Scientist: The target is a DUF1488 domain-containing protein from the Sinorhizobium/Ensifer group: MTKKLDWIVSAAVRYHGVTFSVPRPGRHDEILRPLYQLNAAAAVNGEEGFLTRTGHFLDRREAKRLAVEAGQFRKSARPETDELYTEDLW

The starting design is an 88-residue minibinder: MKEKYEVEVKIEEIDGEKKLVITLKSKSGKEFIIIFDENLDLSGVSLIVIIKGGTMSPSQFQFVLEFRKNLSNPESVKKVIKKLKKLQ

The predicted pose of the binder on its target:
Amino acid sequence: MTKKLDWIVSAAVRYHGVTFSVPRPGRHDEILRPLYQLNAAAAVNGEEGFLTRTGHFLDRREAKRLAVEAGQFRKSARPETDELYTEDLW
Amino acid sequence: MKEKYEVEVKIEEIDGEKKLVITLKSKSGKEFIIIFDENLDLSGVSLIVIIKGGTMSPSQFQFVLEFRKNLSNPESVKKVIKKLKKLQ
């Protein structure tokens, strides 16, 4: 089996068995805003994270580790934390 | 929903795994891509929706959530495809 390389490709929100994603340079608000209009509880309870090239959902902490490993993390005006935000990528 | 979408249904290999891929593409360039297991077994796997060229409306989010909730067999998939074609 070939080794599978992975990296962050999209901002994503996972809710009730569905991963909604917007590719680079998308941001979570593009998902959360209309989701909130549908059901405020859905937006509050949605898991914010990222979708990878291989189709995996990662939360912000898991995604931060992958983004650093894959060379995708860039310095931004945001203070560095253990959570990934789209400002750190694009 | 006022915009018409062309619907394409394919089995694609994504990173060595076969997936059922449903693509809705509007003339304005909006594209929604729904990806799930070829065998339609979603008990442990998230349905992936890729949103390109625009945003999904609240009703489109609701449609996808209801689809995931009711997905249990190939007949359910046929119902979803029929509903998606009505958006055309």
């Amino acid at each position: 089996m070939t080794k599978k390389l992975d990296w962050i490709v999209s901002a994503a929100v996972r809710y009730h068995g569905v991963t909604f994603s917007v590719p680079r340079p998308g941001r979570h608000d593009e998902i959360l805003r209309p989701l909130y209009q549908l059901n405020a509880a859905a937006a509050v309870n949605g898991e914010e994270g990222f979708l990878t090239r291989t189709g995996h959902f990662l939360d912000r902490r898991e995604a931060k580790r992958l983004a650093v490993e894959a060379g995708q993390f860039r310095k931004s005006a945001r203070p560095e934390t253990d959570e990934l935000y789209t400002e750190d990528l694009w | 929903m006022k915009e018409k979408y062309e619907v394409e249904v394919k089995i694609e290999e994504i990173d060595g795994e076969k997936k059922l891929v449903i693509t809705l593409k509007s003339k304005s360039g909006k594209e929604f891509i729904i990806i799930f297991d070829e065998n339609l077994d979603l008990s442990g796997v998230s349905l992936i929706v890729i949103i390109k060229g625009g945003t999904m409306s609240p009703s489109q989010f609701q449609f996808v959530l209801e689809f995931r909730k009711n997905l249990s067999n190939p007949e359910s998939v046929k119902k979803v495809i029929k509903k998606l074609k009505k958006l055309q």

Where do they meet?

Colleague: The binder's fourth strand pairs with the target backbone at Gly17, Thr19 and Ser21. Its helix covers a hydrophobic patch that includes target Val18, Phe20, Pro34 and Leu38, and a loop reaches target Lys4 and Arg53. All structures and outcomes here are computed, with nothing measured in a lab. Each variant is built on the best design so far, the template, and compared with it.

Scientist: Binder Lys52 rests on target Pro23, while Arg68 touches target Gly17 and Val18 and hydrogen-bonds to the Gly17 backbone. Does K52L with R68K damage binding?

Colleague: It does; predicted binding suffers badly. The binder sits differently, and neither new residue keeps a steady contact. The old contacts may help position it, but the two mutations can't be separated.

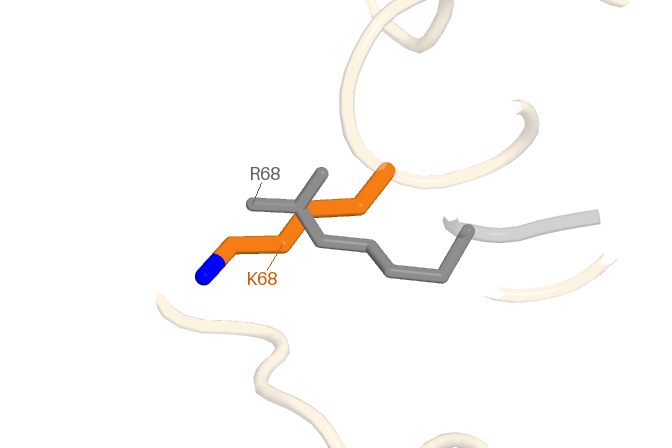
R68K, with the old binder overlaid on the new pose: old side chain gray, new orange, and target residues blue in close-ups, though none is near enough here. In every panel, a dashed line is a polar contact in that particular model; the discussion ignores those that don't recur across predictions.

Scientist: Binder Gln62 touches target Leu38, and Asn70, in the same binder helix, has no steady contact. Does Q62K with N70E leave binding better or worse?

Colleague: Better, as modelled, and this becomes the template. Lys62 still touches Leu38 and Glu70 finds no steady partner, so the contacts don't explain the gain or single out either mutation.

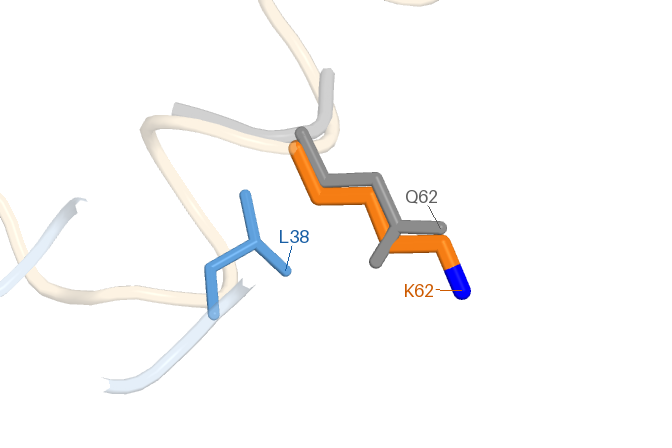
Q62K beside target Leu38.

Scientist: Binder Leu47 pairs with target Gly17 and Thr19 and leans on Val18. Phe61, in the binder's helix, meets target Phe20, Ile31 and Pro34. Does binding get worse or better with L47V and F61V?

Colleague: Worse, the prediction says. Val47 loses the backbone bond to Gly17, and Val61 trades target Ile31 for Leu35 and Leu38. Either smaller side chain may fill its space less well.

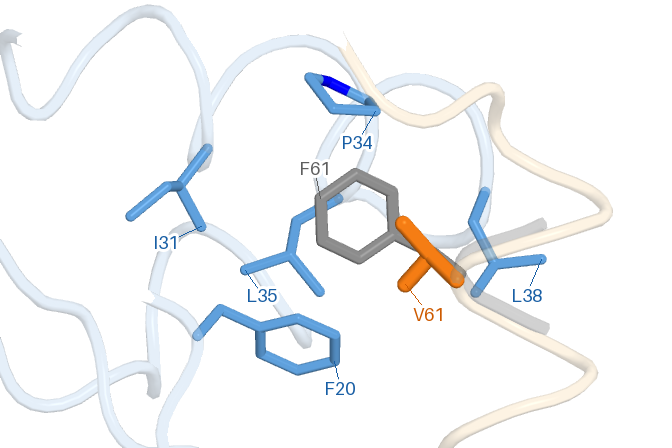
F61V among target Phe20, Ile31, Pro34, Leu35 and Leu38.

Scientist: Ser46, on the binder's pairing strand, only grazes target Gly17. Is binding better after S46D, or not?

Colleague: No, it's predicted to be worse. Asp46 touches target Arg14 and Gly17, with a salt bridge to Arg14 and a hydrogen bond to Thr19. Perhaps these don't repay the cost of stripping water from a carboxylate.

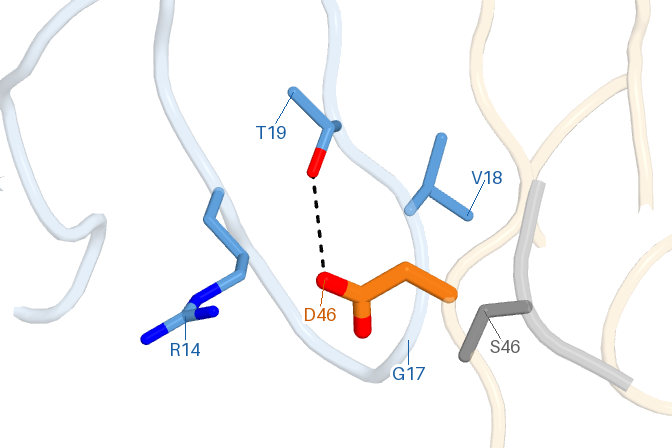
S46D with target Arg14, Gly17, Val18 and Thr19.

Scientist: Leu65, in the binder's helix, lies against target Tyr15, Val18 and Phe20. Is the L65W variant a stronger binder than the template, or a weaker one?

Colleague: A much weaker one, as computed. Trp65 leaves Val18 and reaches target Leu35 and Leu38. Binder Ile48 loses target Gly55, binder Pro58 loses target Pro34, and binder Arg68's hydrogen bond goes. The bulky ring probably shifts the interface.

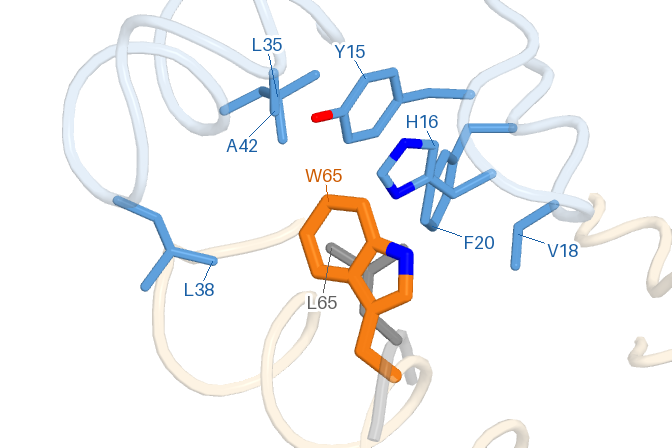
L65W with target Tyr15, His16, Val18, Phe20, Leu35, Leu38 and Ala42.

Scientist: Does F61W, replacing the binder ring that sits on target Phe20, Ile31 and Pro34, damage binding?

Colleague: It does; modelled binding falls sharply. Trp61 keeps those partners and adds target Leu35, but binder Leu65 comes off target Val18. I infer that the space suits phenylalanine and a larger ring displaces the helix.

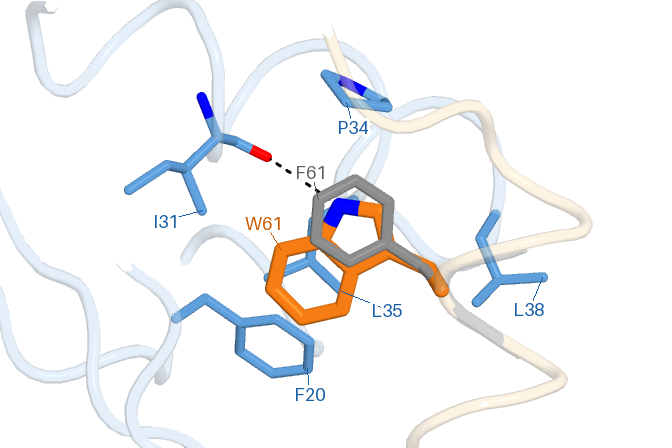
F61W among target Phe20, Ile31, Pro34, Leu35 and Leu38.

Scientist: Asp15, in a binder loop, touches target Lys4 and Thr54 and forms salt bridges with Lys4 and Arg53. Does D15E leave binding better or worse?

Colleague: Neither; predicted binding looks about equal, so Asp15 stays. Glu15 retains only the Arg53 salt bridge, suggesting that the exact geometry here matters little.

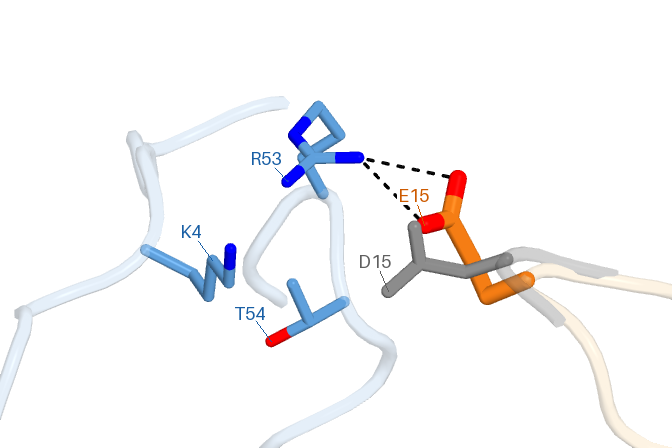
D15E near target Lys4, Arg53 and Thr54.

Scientist: Ile48, on the binder's pairing strand, contacts target Leu51 and Gly55. Does binding get worse or better with I48T?

Colleague: Better, by the prediction, and this becomes the template. Thr48 keeps Leu51 and lets go of Gly55. Threonine has the same strand-favoring branched shape, and being smaller and more polar may suit this spot, though the contacts alone don't show why.

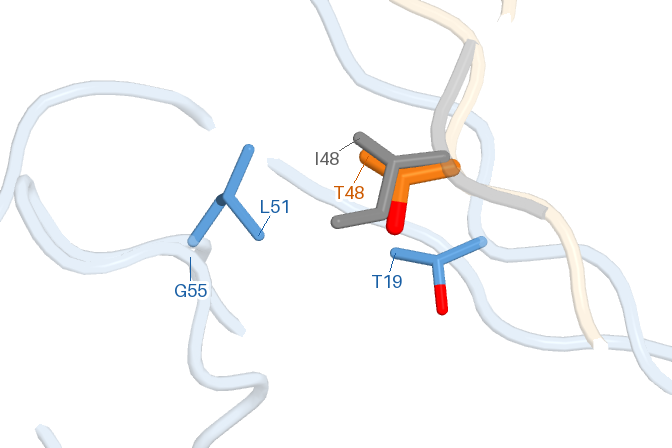
I48T with target Thr19, Leu51 and Gly55.

Scientist: Lys25, on the binder's second strand, has no lasting target contact, while Val64, in its helix, touches target Val18 and Phe20. Is binding better after K25R and V64I, or not?

Colleague: Not better; it's predicted to be about unchanged, so neither is kept. Arg25 finds no steady partner, and Ile64 meets the same two residues. There seems to be room for the extra methyl group.

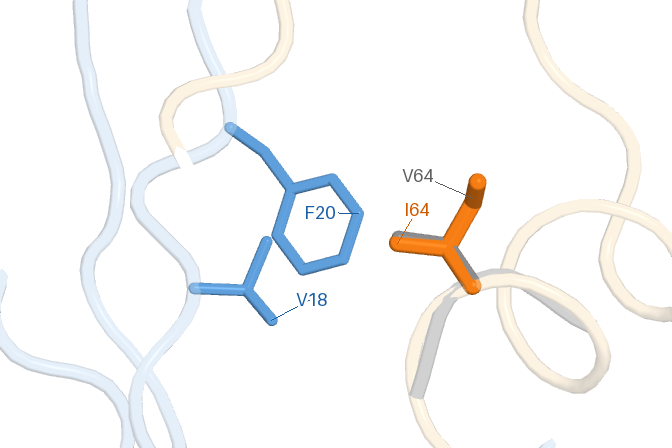
V64I against target Val18 and Phe20.

Scientist: In this template, binder Ser46 still just brushes target Gly17. Does S46D make a stronger binder here, or a weaker one?

Colleague: A far weaker one, as computed. Asp46 sits against Gly17 without a salt bridge, and binder Asp15 loses target Thr54. Both S46D results fit a charge that is costly to place here.

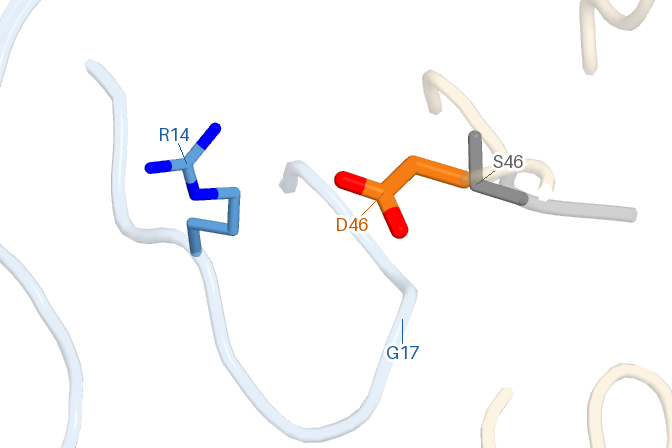
S46D near target Arg14 and Gly17.

Scientist: Binder Val49 pairs with the backbone of target Thr19 and Ser21 and rests on Phe20. Binder Phe61 meets target Phe20, Ile31 and Pro34. Does V49L with F61W damage binding?

Colleague: It does; predicted binding suffers greatly, and the binder's placement is too uncertain to read contacts from. F61W alone was already very unfavorable, so this says little about Leu49.

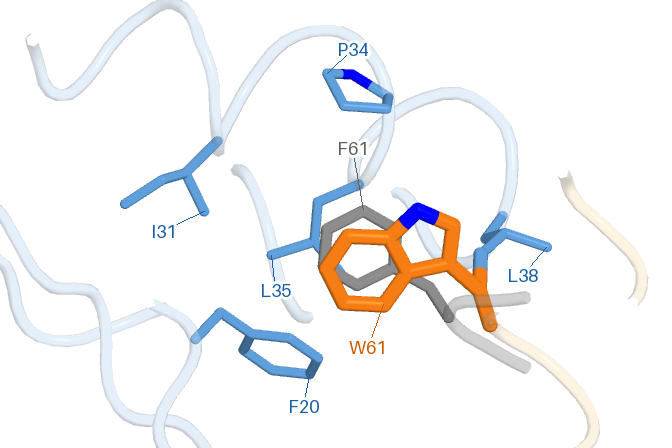
F61W with target Phe20, Ile31, Pro34, Leu35 and Leu38.

Scientist: Binder Leu47 and Arg68 both contact target Gly17 and Val18, and Leu47 also pairs with Thr19. Does L47S with R68H leave binding better or worse?

Colleague: Much worse, as modelled. Both new residues keep those partners, but binder Val64 loses target Val18, and binder Asp15 loses target Thr54. Small, polar serine may cover Val18 poorly, though His68 could contribute.

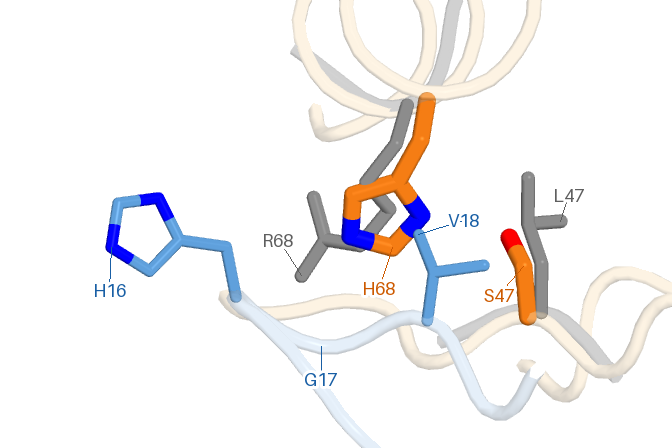
L47S and R68H beside target His16, Gly17 and Val18.

Scientist: Binder Leu47 lies along target Gly17, Val18 and Thr19, and its neighbor Thr48 touches target Leu51. Does binding get worse or better with L47H and T48S?

Colleague: Far worse, by the prediction. His47 loses the Gly17 backbone bond, and Ser48 only skims Thr19 and Leu51. Binder Arg68 leaves Gly17 and hydrogen-bonds to the backbone of target His16, while binder Val64 and Asp15 lose target Val18 and Lys4 respectively. Either mutation may unsettle the strand.

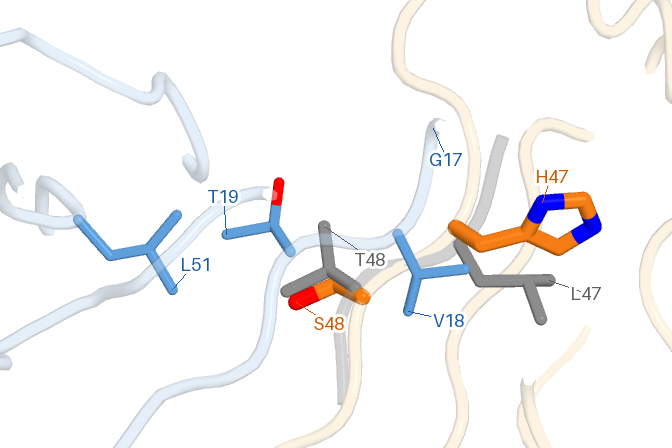
L47H and T48S with target Gly17, Val18, Thr19 and Leu51.

Scientist: Take binder Leu47 and Arg68 again, both against target Gly17 and Val18. Is binding better after L47P and R68M, or not?

Colleague: No, it's computed to be much worse. Pro47 keeps only the backbone bond to target Thr19, Met68 touches only Val18, and binder Val64 loses Val18. Proline has no backbone NH to donate, which probably weakens the pairing, but its effect isn't isolated.

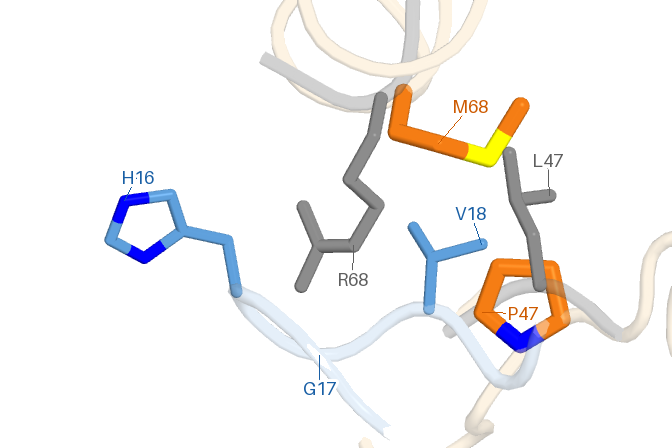
L47P and R68M near target His16, Gly17 and Val18.

Scientist: Binder Thr48 rests on target Leu51. Is the T48W variant a stronger binder than the template, or a weaker one?

Colleague: A far weaker one, as predicted. Trp48 swaps Leu51 for target Thr19 and Gly55, and binder Ile50 comes off target Pro23. Since threonine also beat isoleucine, space here is probably limited.

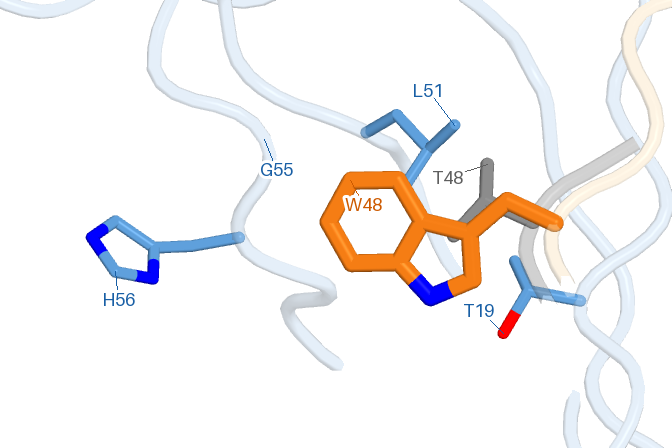
T48W among target Thr19, Leu51, Gly55 and His56.

Scientist: Tyr5, in a binder loop, makes no consistent target contact. Does Y5F damage binding?

Colleague: It doesn't; modelled binding is about the same, and the template stands. Phe5 has no steady partner either, so the hydroxyl likely matters little to the interface.

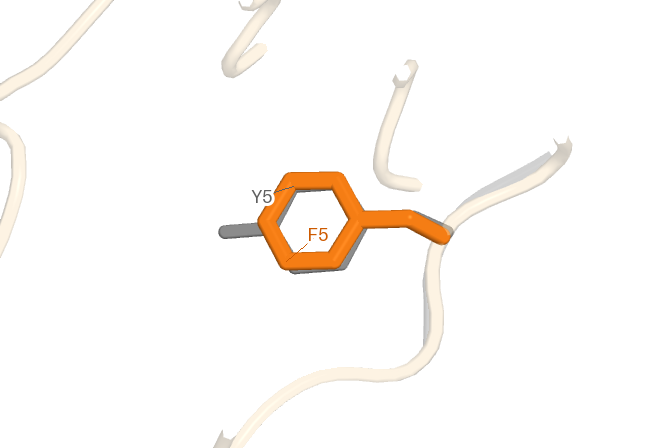
Y5F, with no target residue near enough to draw.

Scientist: Binder Ile51 pairs with the backbone of target Ser21 and leans on Val22. Does I51E leave binding better or worse?

Colleague: Much worse, in the prediction. Glu51 keeps both contacts, but binder Lys52 loses target Pro23, and binder Asp15 loses its salt bridge to target Lys4. A charge probably sits poorly against hydrophobic Val22.

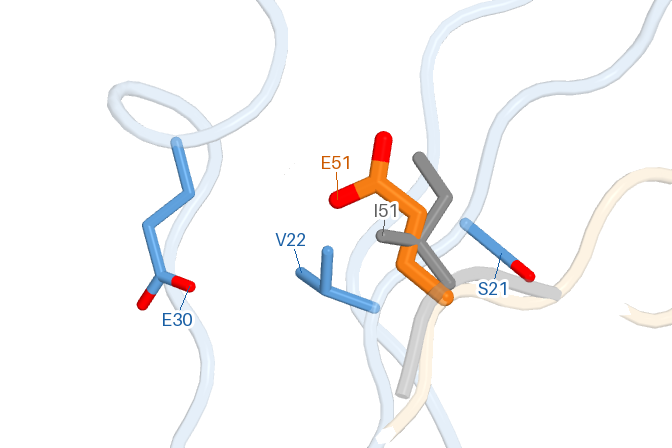
I51E with target Ser21, Val22 and Glu30.

Scientist: Binder Leu47 covers target Val18, and binder Lys52 rests on target Pro23. Does binding get worse or better with L47A and K52R?

Colleague: Far worse, as computed. Ala47 keeps its backbone bonds but no longer reaches Val18, Arg52 stays on Pro23, and binder Asp15 loses target Thr54. Lost hydrophobic cover is a plausible cause, though Arg52 can't be excluded.

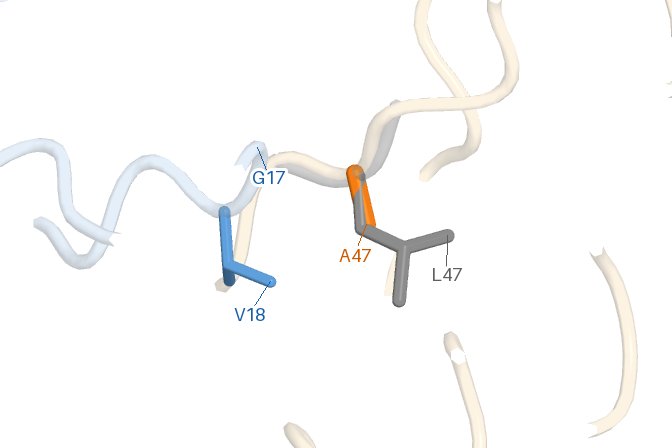
L47A beside target Gly17 and Val18.

Scientist: Which design comes out best?

Colleague: The one carrying I48T, Q62K and N70E, predicted to bind far better than the start, with a confidently modelled interface: MKEKYEVEVKIEEIDGEKKLVITLKSKSGKEFIIIFDENLDLSGVSLTVIIKGGTMSPSQFKFVLEFRKELSNPESVKKVIKKLKKLQ

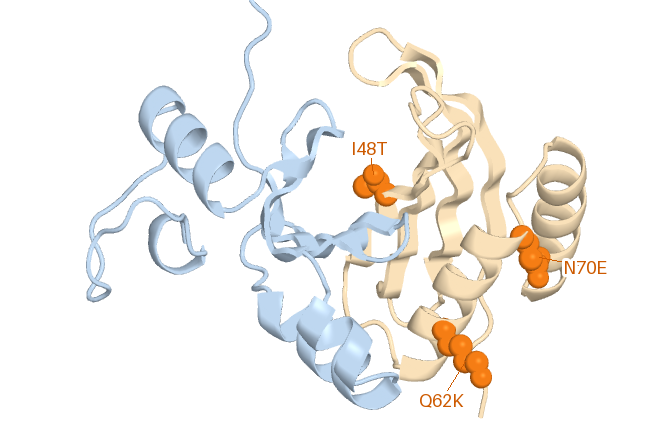
The final complex, with the target pale blue, the binder pale orange and the side chains that differ from the start as orange spheres.

Scientist: So what does this target want from a binder?

Colleague: The predictions favor a strand that pairs with target Gly17, Thr19 and Ser21, laying hydrophobic binder Leu47, Val49 and Ile51 on target Val18, Phe20 and Val22. Every replacement of Leu47 fared worse, though always alongside another mutation. At binder position 48, small, branched threonine is preferred to isoleucine or tryptophan.

In the binder's helix, they favor hydrophobic side chains sized to the patch around target Phe20: phenylalanine at 61, valine or isoleucine at 64, and leucine at 65. Lys62 and Glu70 are supported only as a pair, and Lys52 and Arg68 look worth keeping, though neither was changed alone. Either acidic residue serves at binder position 15. The predictions argue against tryptophan at binder positions 48, 61 and 65, aspartate at 46, and glutamate at 51.